The target was a DUF3630 family protein from Gammaproteobacteria.

Target sequence: MNRIRNLTGNIHTAANGQKTYDVFYASSGLIPVIGRLLQQQFGFSPQSTPAIGLDEIVIEIEKDGIKLSLGWDIWSGAYVLSFCEEGSQWVAHIAQFLDDEFSKSIYQQYVST

Starting nanobody, numbered sequentially along the chain: QVQLVESGGGSVQAGGSLRLSCAASGSPIGDRTMAWFRQAPGKGREGVAVIDFYSVYADAVKGRFTISQDNAKNTLYLQMNSLKPEDTAMYYCAAARGFLDLPLLFDKNAYDYWGQGTQVTVSS

Folding the sequences together gives this model.
């Protein structure tokens, strides 16, 4: 009996009251993938000083003054977190885009084992 | 297949600067983790700097070296400032098959493609 793991996205309200899009089963290698996709598709650019720890990555990305957190840790997988209402509207849009993208088989290499 | 060719090495006095280039062909460098490694005489090959969506540096070079890439030219760079004699080494460009997980960024065995290297010599 085998469970098939897939990149599974879920949008919900984080502790700060704003939206987050979480991707279960993601390895940390998915973070640069998401970063490139959001930069290419929507124009979000990385800030110069990411926080990188042993079991986590947190990168601030920004578009037109709207800041989002792009991160990974061993409990949450990958996530895109908003800090404001405009950002939360972006997270909803990003979630729809990434749900469609992650159905492609080329992203299966980033599923945690 | 990715082919990597380093250039820009040379001899420089301590405190000087050099810029290394790594021309890649075969596949885009923007789709994978890229890195610079170095090997000093009698020592093992060690990671220097890593880039994909973000950059990570070995402690010995933080604040002095900057890794960057130009996806349109398919070229990786290493700007080396404030060079010290202990930076003397053969410098290698490396590419993974995809984006590496965090624990593998400085693991030479995680990189699949390597250049032939370019020598950097820093005299005091």
């Amino acid at each position: 009996m085998n469970r098939i793991r897939n990149l599974t996205g879920n949008i919900h309200t984080a502790a700060n009251g704003q939206k987050t899009y979480d991707v279960f089963y993601a390895s940390s290698g998915l973070i640069p993938v998401i970063g490139r996709l959001l930069q290419q598709q929507f124009g979000f650019s990385p800030q110069s000083t990411p926080a990188i720890g042993l079991d986590e990555i947190v990168i601030e990305i920004e578009k037109d003054g709207i800041k989002l957190s792009l991160g990974w840790d061993i409990w949450s997988g990958a996530y895109v977190l908003s800090f404001c209402e405009e950002g939360s509207q972006w997270v909803a849009h990003i979630a729809q885009f990434l749900d469609d993208e992650f159905s492609k088989s080329i992203y299966q290499q980033y599923v945690s084992t | 297949q990715v082919q990597l060719v380093e250039s820009g090495g040379g001899s420089v006095q301590a405190g000087g600067s050099l810029r290394l280039s790594c021309a890649a062909s075969g596949s885009p460098i923007g789709d994978r983790t890229m890195a610079w490694f170095r090997q000093a005489p009698g020592k093992g090959r060690e990671g220097v700097a890593v880039i994909d969506f973000y950059s990570v540096y070995a402690d010995a070079v933080k604040g002095r070296f900057t890794i960057s890439q130009d996806n349109a030219k398919n070229t990786l760079y290493l700007q080396m400032n404030s060079l010290k004699p202990e930076d003397t080494a053969m410098y290698y460009c490396a590419a993974a098959r995809g984006f590496l997980d965090l624990p593998l960024l400085f693991d030479k065995n995680a990189y699949d493609y390597w250049g032939q290297g370019t020598q950097v010599t820093v005299s005091s």

All structures were computer models, and all effects on binding were predicted from their interfaces rather than measured.

## Variant 1: D101Y

The prediction for D101Y was that, if it were made, binding to the target would be severely compromised. In the starting design, D101 in the binder's CDR3 formed hydrogen bonds with target S27 and the backbone of target G29. The tyrosine could not be placed reliably, so its contacts were unknown. A compact carboxylate is well suited to accepting bonds from hydroxyls and backbone amides, and a bulky ring probably could not take over that role. The starting design remained the current lead.

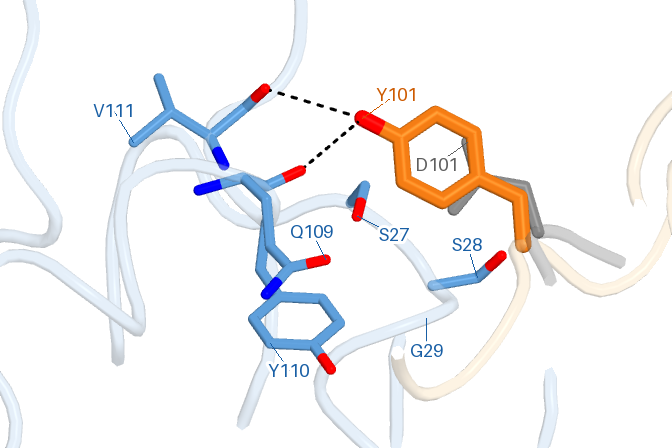
The binder's D101Y change is shown with target S27, S28, G29, Q109 and Y110, with the old side chain in gray, the new one in orange and the target residues in blue. These views use one predicted model apiece and draw its polar contacts as dashes; a bond that most other predictions lack is treated as absent in the text.

## Variant 2: G30S

The G30S variant's predicted engagement with the target remained about steady. G30 in the binder's CDR1 hydrogen-bonded to target R36 through its backbone, and serine kept that bond without adding a contact. Since the interaction belonged to the main chain, a small side chain apparently made little difference. The change was not carried forward.

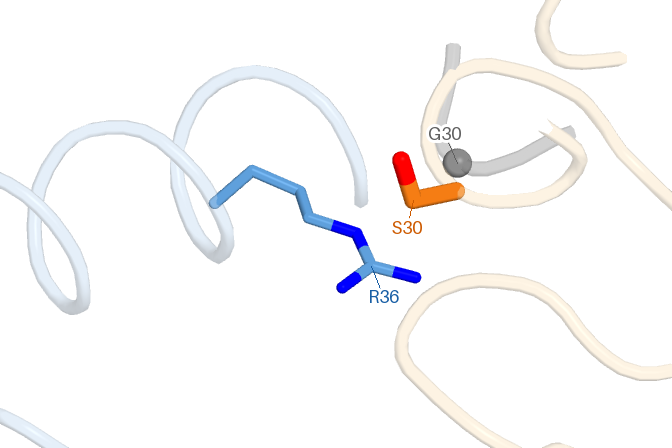
The binder's G30S change is shown beside target R36.

## Variant 3: F53N

The modelled interaction of the F53N variant lost much of its strength against the current lead. F53 in the binder's CDR2 lay against target P32, G35, R36, P46, I59, I61 and L70, a largely nonpolar group of residues. No dependable placement emerged for asparagine. Its short, polar side chain was presumably a poor substitute for a ring that could cover so much hydrophobic surface, and F53 stayed.

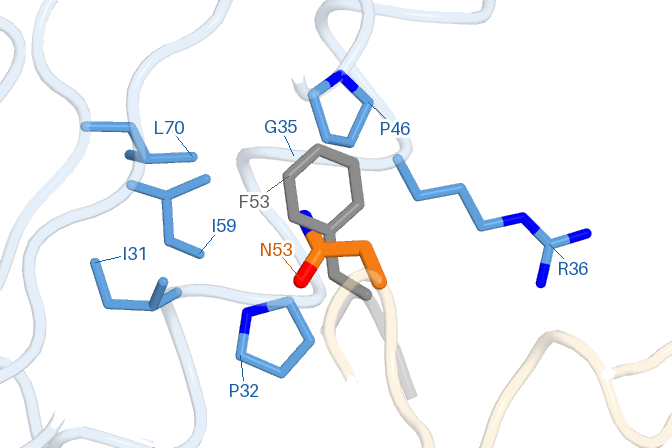
The binder's F53N change is shown among target I31, P32, G35, R36, P46, I59 and L70.

## Variant 4: D101S

For predicted binding to the target, D101S was harmful. Where the binder's aspartate had hydrogen-bonded to target S27 and the G29 backbone, serine only grazed the S27 to G29 stretch. Being small and polar was evidently not enough. Serine probably lacked the reach and the paired oxygens needed to make those bonds, and the current lead kept D101.

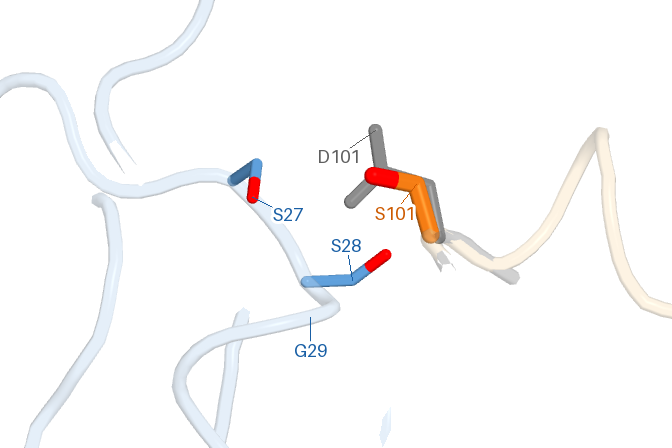
The binder's D101S change is shown with target S27, S28 and G29.

## Variant 5: Y54I

When Y54I was introduced, the complex was predicted to be about as tight as before. Y54 in the binder's CDR2 rested on target P50, I52, I57 and I59, whereas isoleucine reached only P50 and I59. The smaller footprint carried no clear penalty, which suggested that this patch could accept an aliphatic side chain in place of an aromatic one. With no gain, the change was not adopted.

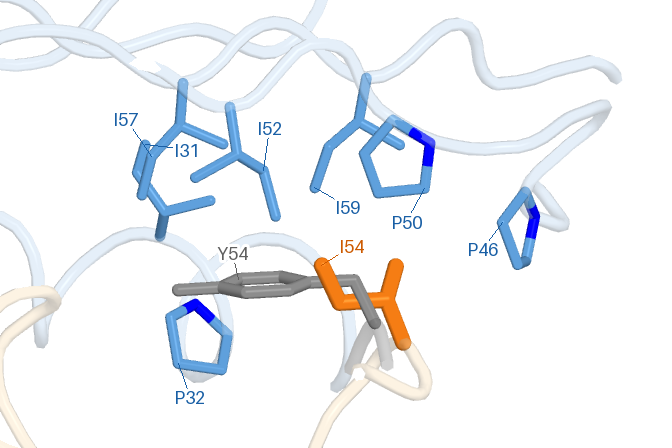
The binder's Y54I change is shown with target residues including P50, I52, I57 and I59.

## Variant 6: D101R

If D101R were made, the models indicated, binding would be greatly impaired. Arginine leaned against target S27 but made neither of the aspartate's hydrogen bonds. The change reversed the charge and replaced a short acceptor with a long donor. Together with the tyrosine and serine variants, this pointed to a need for a compact, well-placed acceptor at binder position 101. Aspartate was again retained.

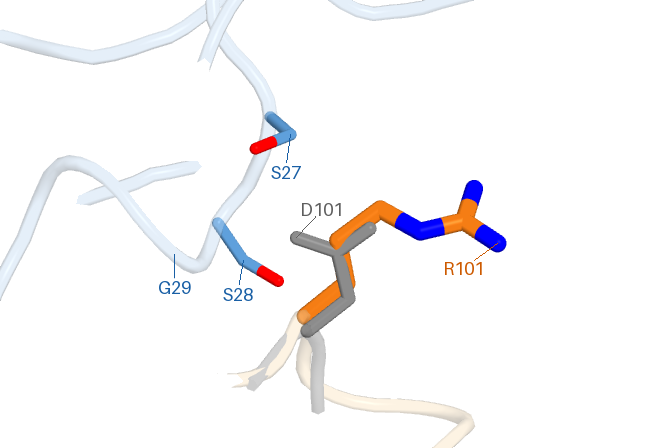
The binder's D101R change is shown next to target S27, S28 and G29.

## Variant 7: G98N

The G98N variant's engagement with the target was predicted to intensify. G98 in the binder's CDR3 had only brushed target Y110, while asparagine lay against the neighbouring Q109 and formed a hydrogen bond with it. An amide can both donate and accept such bonds, making it a natural partner for glutamine. The gain plausibly came from placing a side chain against a target loop that glycine had left almost unused. This variant became the current lead.

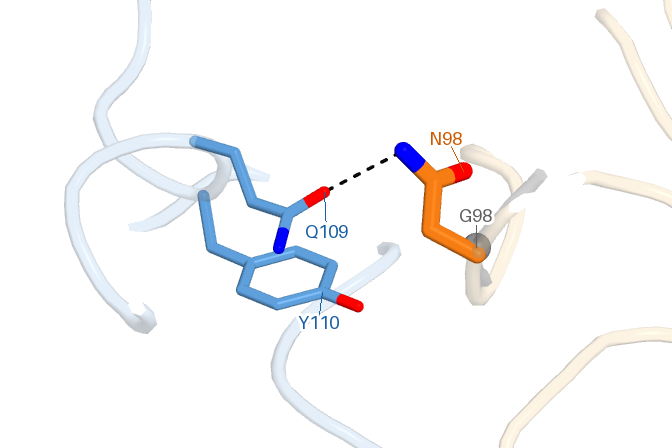
The binder's G98N change is shown with target Q109 and Y110.

## Variant 8: L102F

The computed interaction of the L102F variant gained strength over the current lead. L102 in the binder's CDR3 had contacted target I52 and I57, with its backbone hydrogen-bonded to target S28. Phenylalanine preserved all of this and extended the packing to target S28, D55, E56 and W72. The broader ring probably filled the space by the isoleucines and tryptophan more completely.

Elsewhere, binder N98 gained contact with target Y110, and binder Y54 lost contact with target I52. The change was kept, making G98N+L102F the current lead.

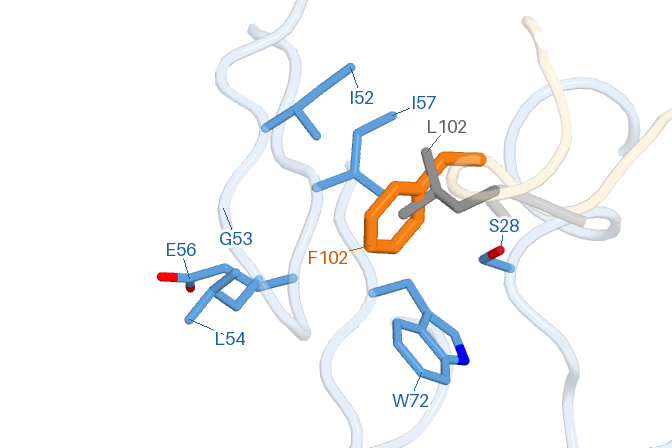
The binder's L102F change is shown among target residues including S28, I52, E56, I57 and W72.

## Variant 9: Y54N

Y54N was predicted to be detrimental to binding. The binder's tyrosine had covered target P50, I57 and I59. Asparagine kept the P50 contact and formed a hydrogen bond to the backbone of target S48, but it lost both isoleucines. Given that Y54I had been tolerated earlier, nonpolar contact seemed to matter more here than an added polar bond, whose partners must first shed water. Y54 was retained.

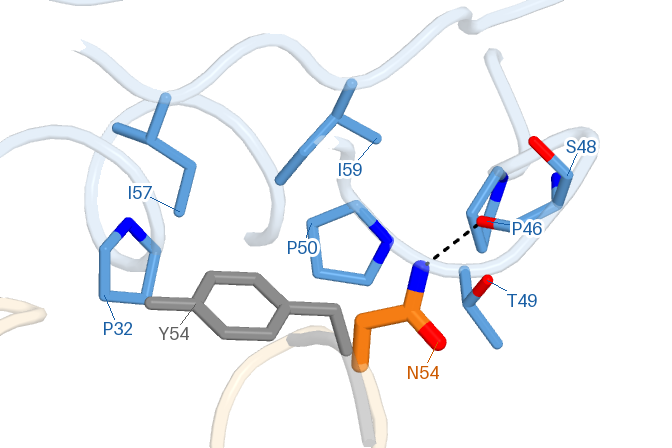
The binder's Y54N change is shown with target residues including S48, P50, I57 and I59.

## Variant 10: V56W

When V56W was introduced, the modelled complex was weaker. In the current lead, V56 of the binder's CDR2 scarcely reached target P50 and I52, whereas tryptophan pressed against both and against target I57.

Other contacts shifted as well. Binder Y54 gained packing and a hydrogen bond with target T49 but lost target I57, and binder F102 lost target D55. The large indole may have disturbed neighbours that were already well seated, although the contacts alone did not settle the cause. The change was discarded.

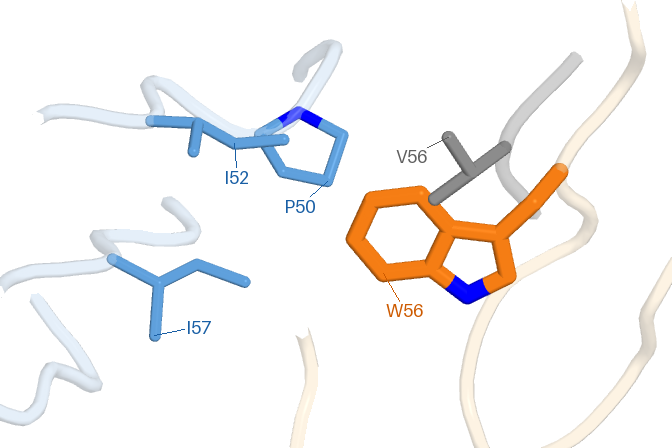
The binder's V56W change is shown against target P50, I52 and I57.

## Variant 11: F53V

Binding was expected to suffer greatly if F53V were made. In the current lead, binder F53 spanned target P32, G35, R36 and Q39 on a helix, P46 in a loop, and I59 and I61 on a strand. Valine retained only P32 and G35. Hydrophobic character alone therefore seemed insufficient, since the short, branched side chain could not bridge helix and strand. The current lead was unchanged.

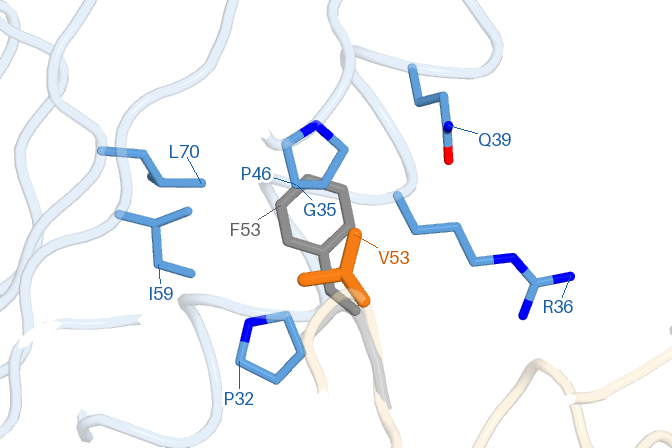
The binder's F53V change is shown with target P32, G35, R36, Q39, P46, I59 and L70.

## Variant 12: F53Q

The F53Q variant's predicted engagement with the target faded sharply. Glutamine kept the ring's contacts with target P32, G35 and R36 and formed a hydrogen bond to target Q39, but it left target P46, I59 and I61 uncovered. Holding the helix alone apparently could not compensate. The asparagine, valine and glutamine variants together suggested that binder position 53 needed both size and nonpolar surface, and phenylalanine stayed.

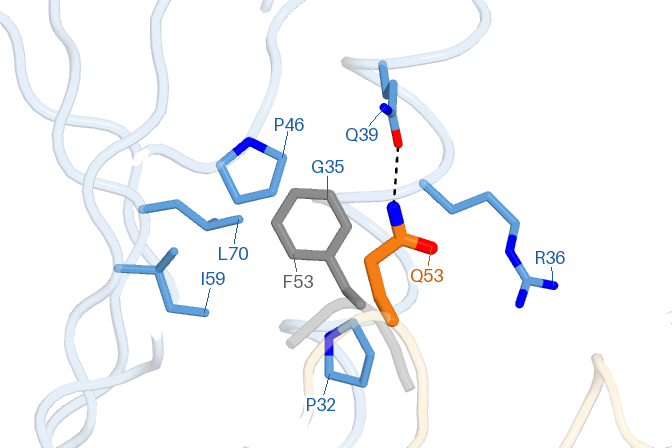
The binder's F53Q change is shown among target P32, G35, R36, Q39, P46, I59 and L70.

## Variant 13: D52R

The interaction made by the D52R variant was computed to be far weaker than that of the current lead. D52 in the binder's CDR2 sat against target P32, and the model gave no trustworthy position for its replacement. Binder F53 and F99 also contacted that proline, so a long, charged side chain may have been hard to accommodate there. The change was set aside.

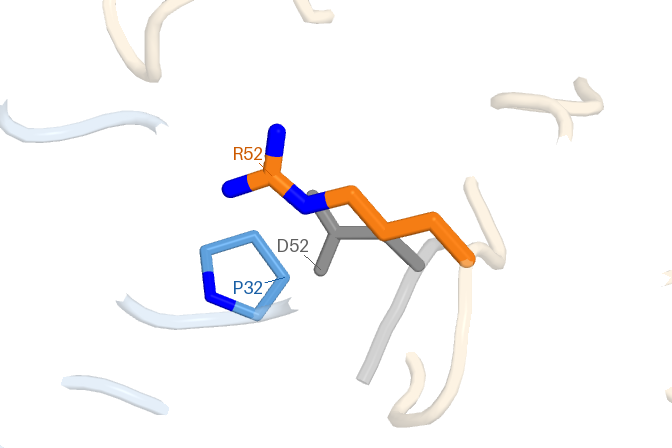
The binder's D52R change is shown beside target P32.

## Variant 14: D52N

For predicted binding, D52N was beneficial. Asparagine rested on target P32 just as aspartate had, and the only difference elsewhere was that binder N98 lost its contact with target Y110. The contacts thus did not explain the gain. One possibility, consistent with the arginine result, was that a small neutral residue cost less to bury against proline than a charged one. D52N+G98N+L102F became the current lead.

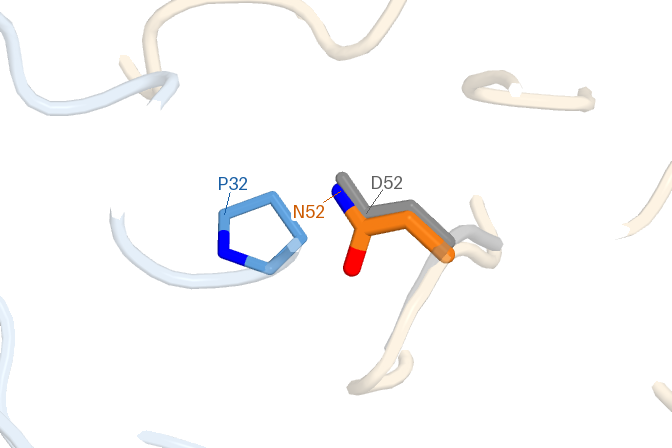
The binder's D52N change is shown with target P32.

## Variant 15: F99W

When F99W was introduced, the predicted complex was much weaker. F99 in the binder's CDR3 had nestled against target P32, V33, R36 and Y110, with a hydrogen bond from its backbone to Y110. Tryptophan kept most of the packing but lost the R36 contact and the hydrogen bond. The larger ring may have pushed the main chain out of bonding position, a risk even when one aromatic residue replaces another. F99 was retained.

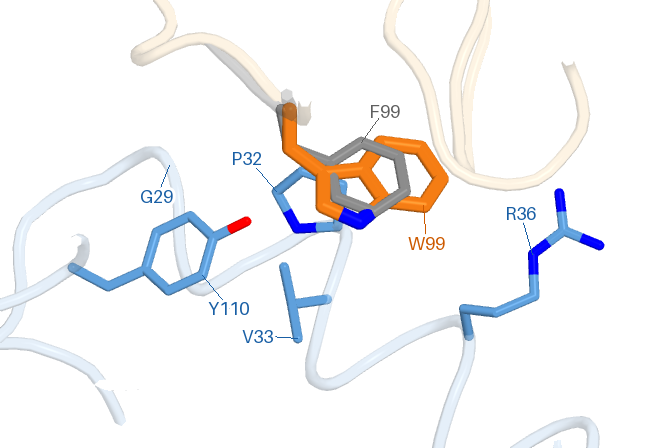
The binder's F99W change is shown among target G29, P32, V33, R36 and Y110.

## Variant 16: N98L

If N98L were made, the prediction ran, binding would be essentially untouched. Leucine exchanged the binder asparagine's hydrogen bond to target Q109 for packing against target Q109 and Y110. That bond thus appeared replaceable, and the earlier gain over glycine may have reflected reaching this loop by either kind of contact. The current lead kept N98.

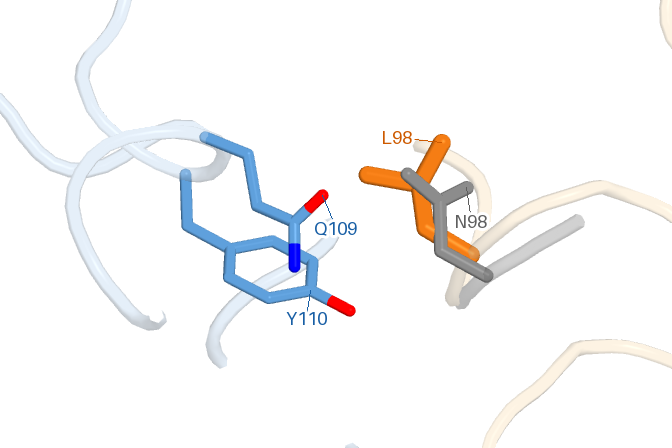
The binder's N98L change is shown next to target Q109 and Y110.

## The resulting design

The best design overall was D52N+G98N+L102F, which was predicted to bind far better than the starting nanobody. Its interface was modelled with confidence and also included a salt bridge between binder D31 and target R36.

Final sequence: QVQLVESGGGSVQAGGSLRLSCAASGSPIGDRTMAWFRQAPGKGREGVAVINFYSVYADAVKGRFTISQDNAKNTLYLQMNSLKPEDTAMYYCAAARNFLDFPLLFDKNAYDYWGQGTQVTVSS

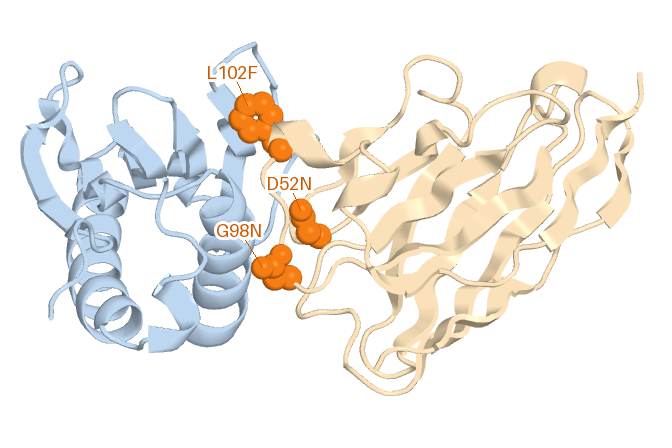
The whole final complex is shown with the target in pale blue, the binder in pale orange and the side chains changed by D52N+G98N+L102F as orange spheres.

## What the target asked of a binder

The predictions favored three binder phenylalanines on the target's largely nonpolar surface. F53 bridged the helix around target P32 and the strand bearing I59 and I61, F99 lay between that helix and target Y110, and F102 covered target I52, I57 and W72. Alongside them, binder D101 supplied a compact hydrogen-bond acceptor for target S27 to G29, and no replacement tried there matched it.

Among the supporting binder positions, the models preferred a small neutral amide at 52 and a side chain with nonpolar surface, tyrosine or isoleucine, at 54. Position 98 did best with a residue long enough to reach target Q109, either asparagine or leucine. Position 30 bonded through its backbone and accepted glycine or serine.

The changes to avoid, according to the predictions, were smaller or polar residues at binder position 53, loss of the aspartate at 101, arginine at 52, asparagine at 54, and tryptophan at 56 or 99. Extra bulk or a new hydrogen bond tended to help only where the residue also kept the interactions it already made and left its neighbours largely undisturbed.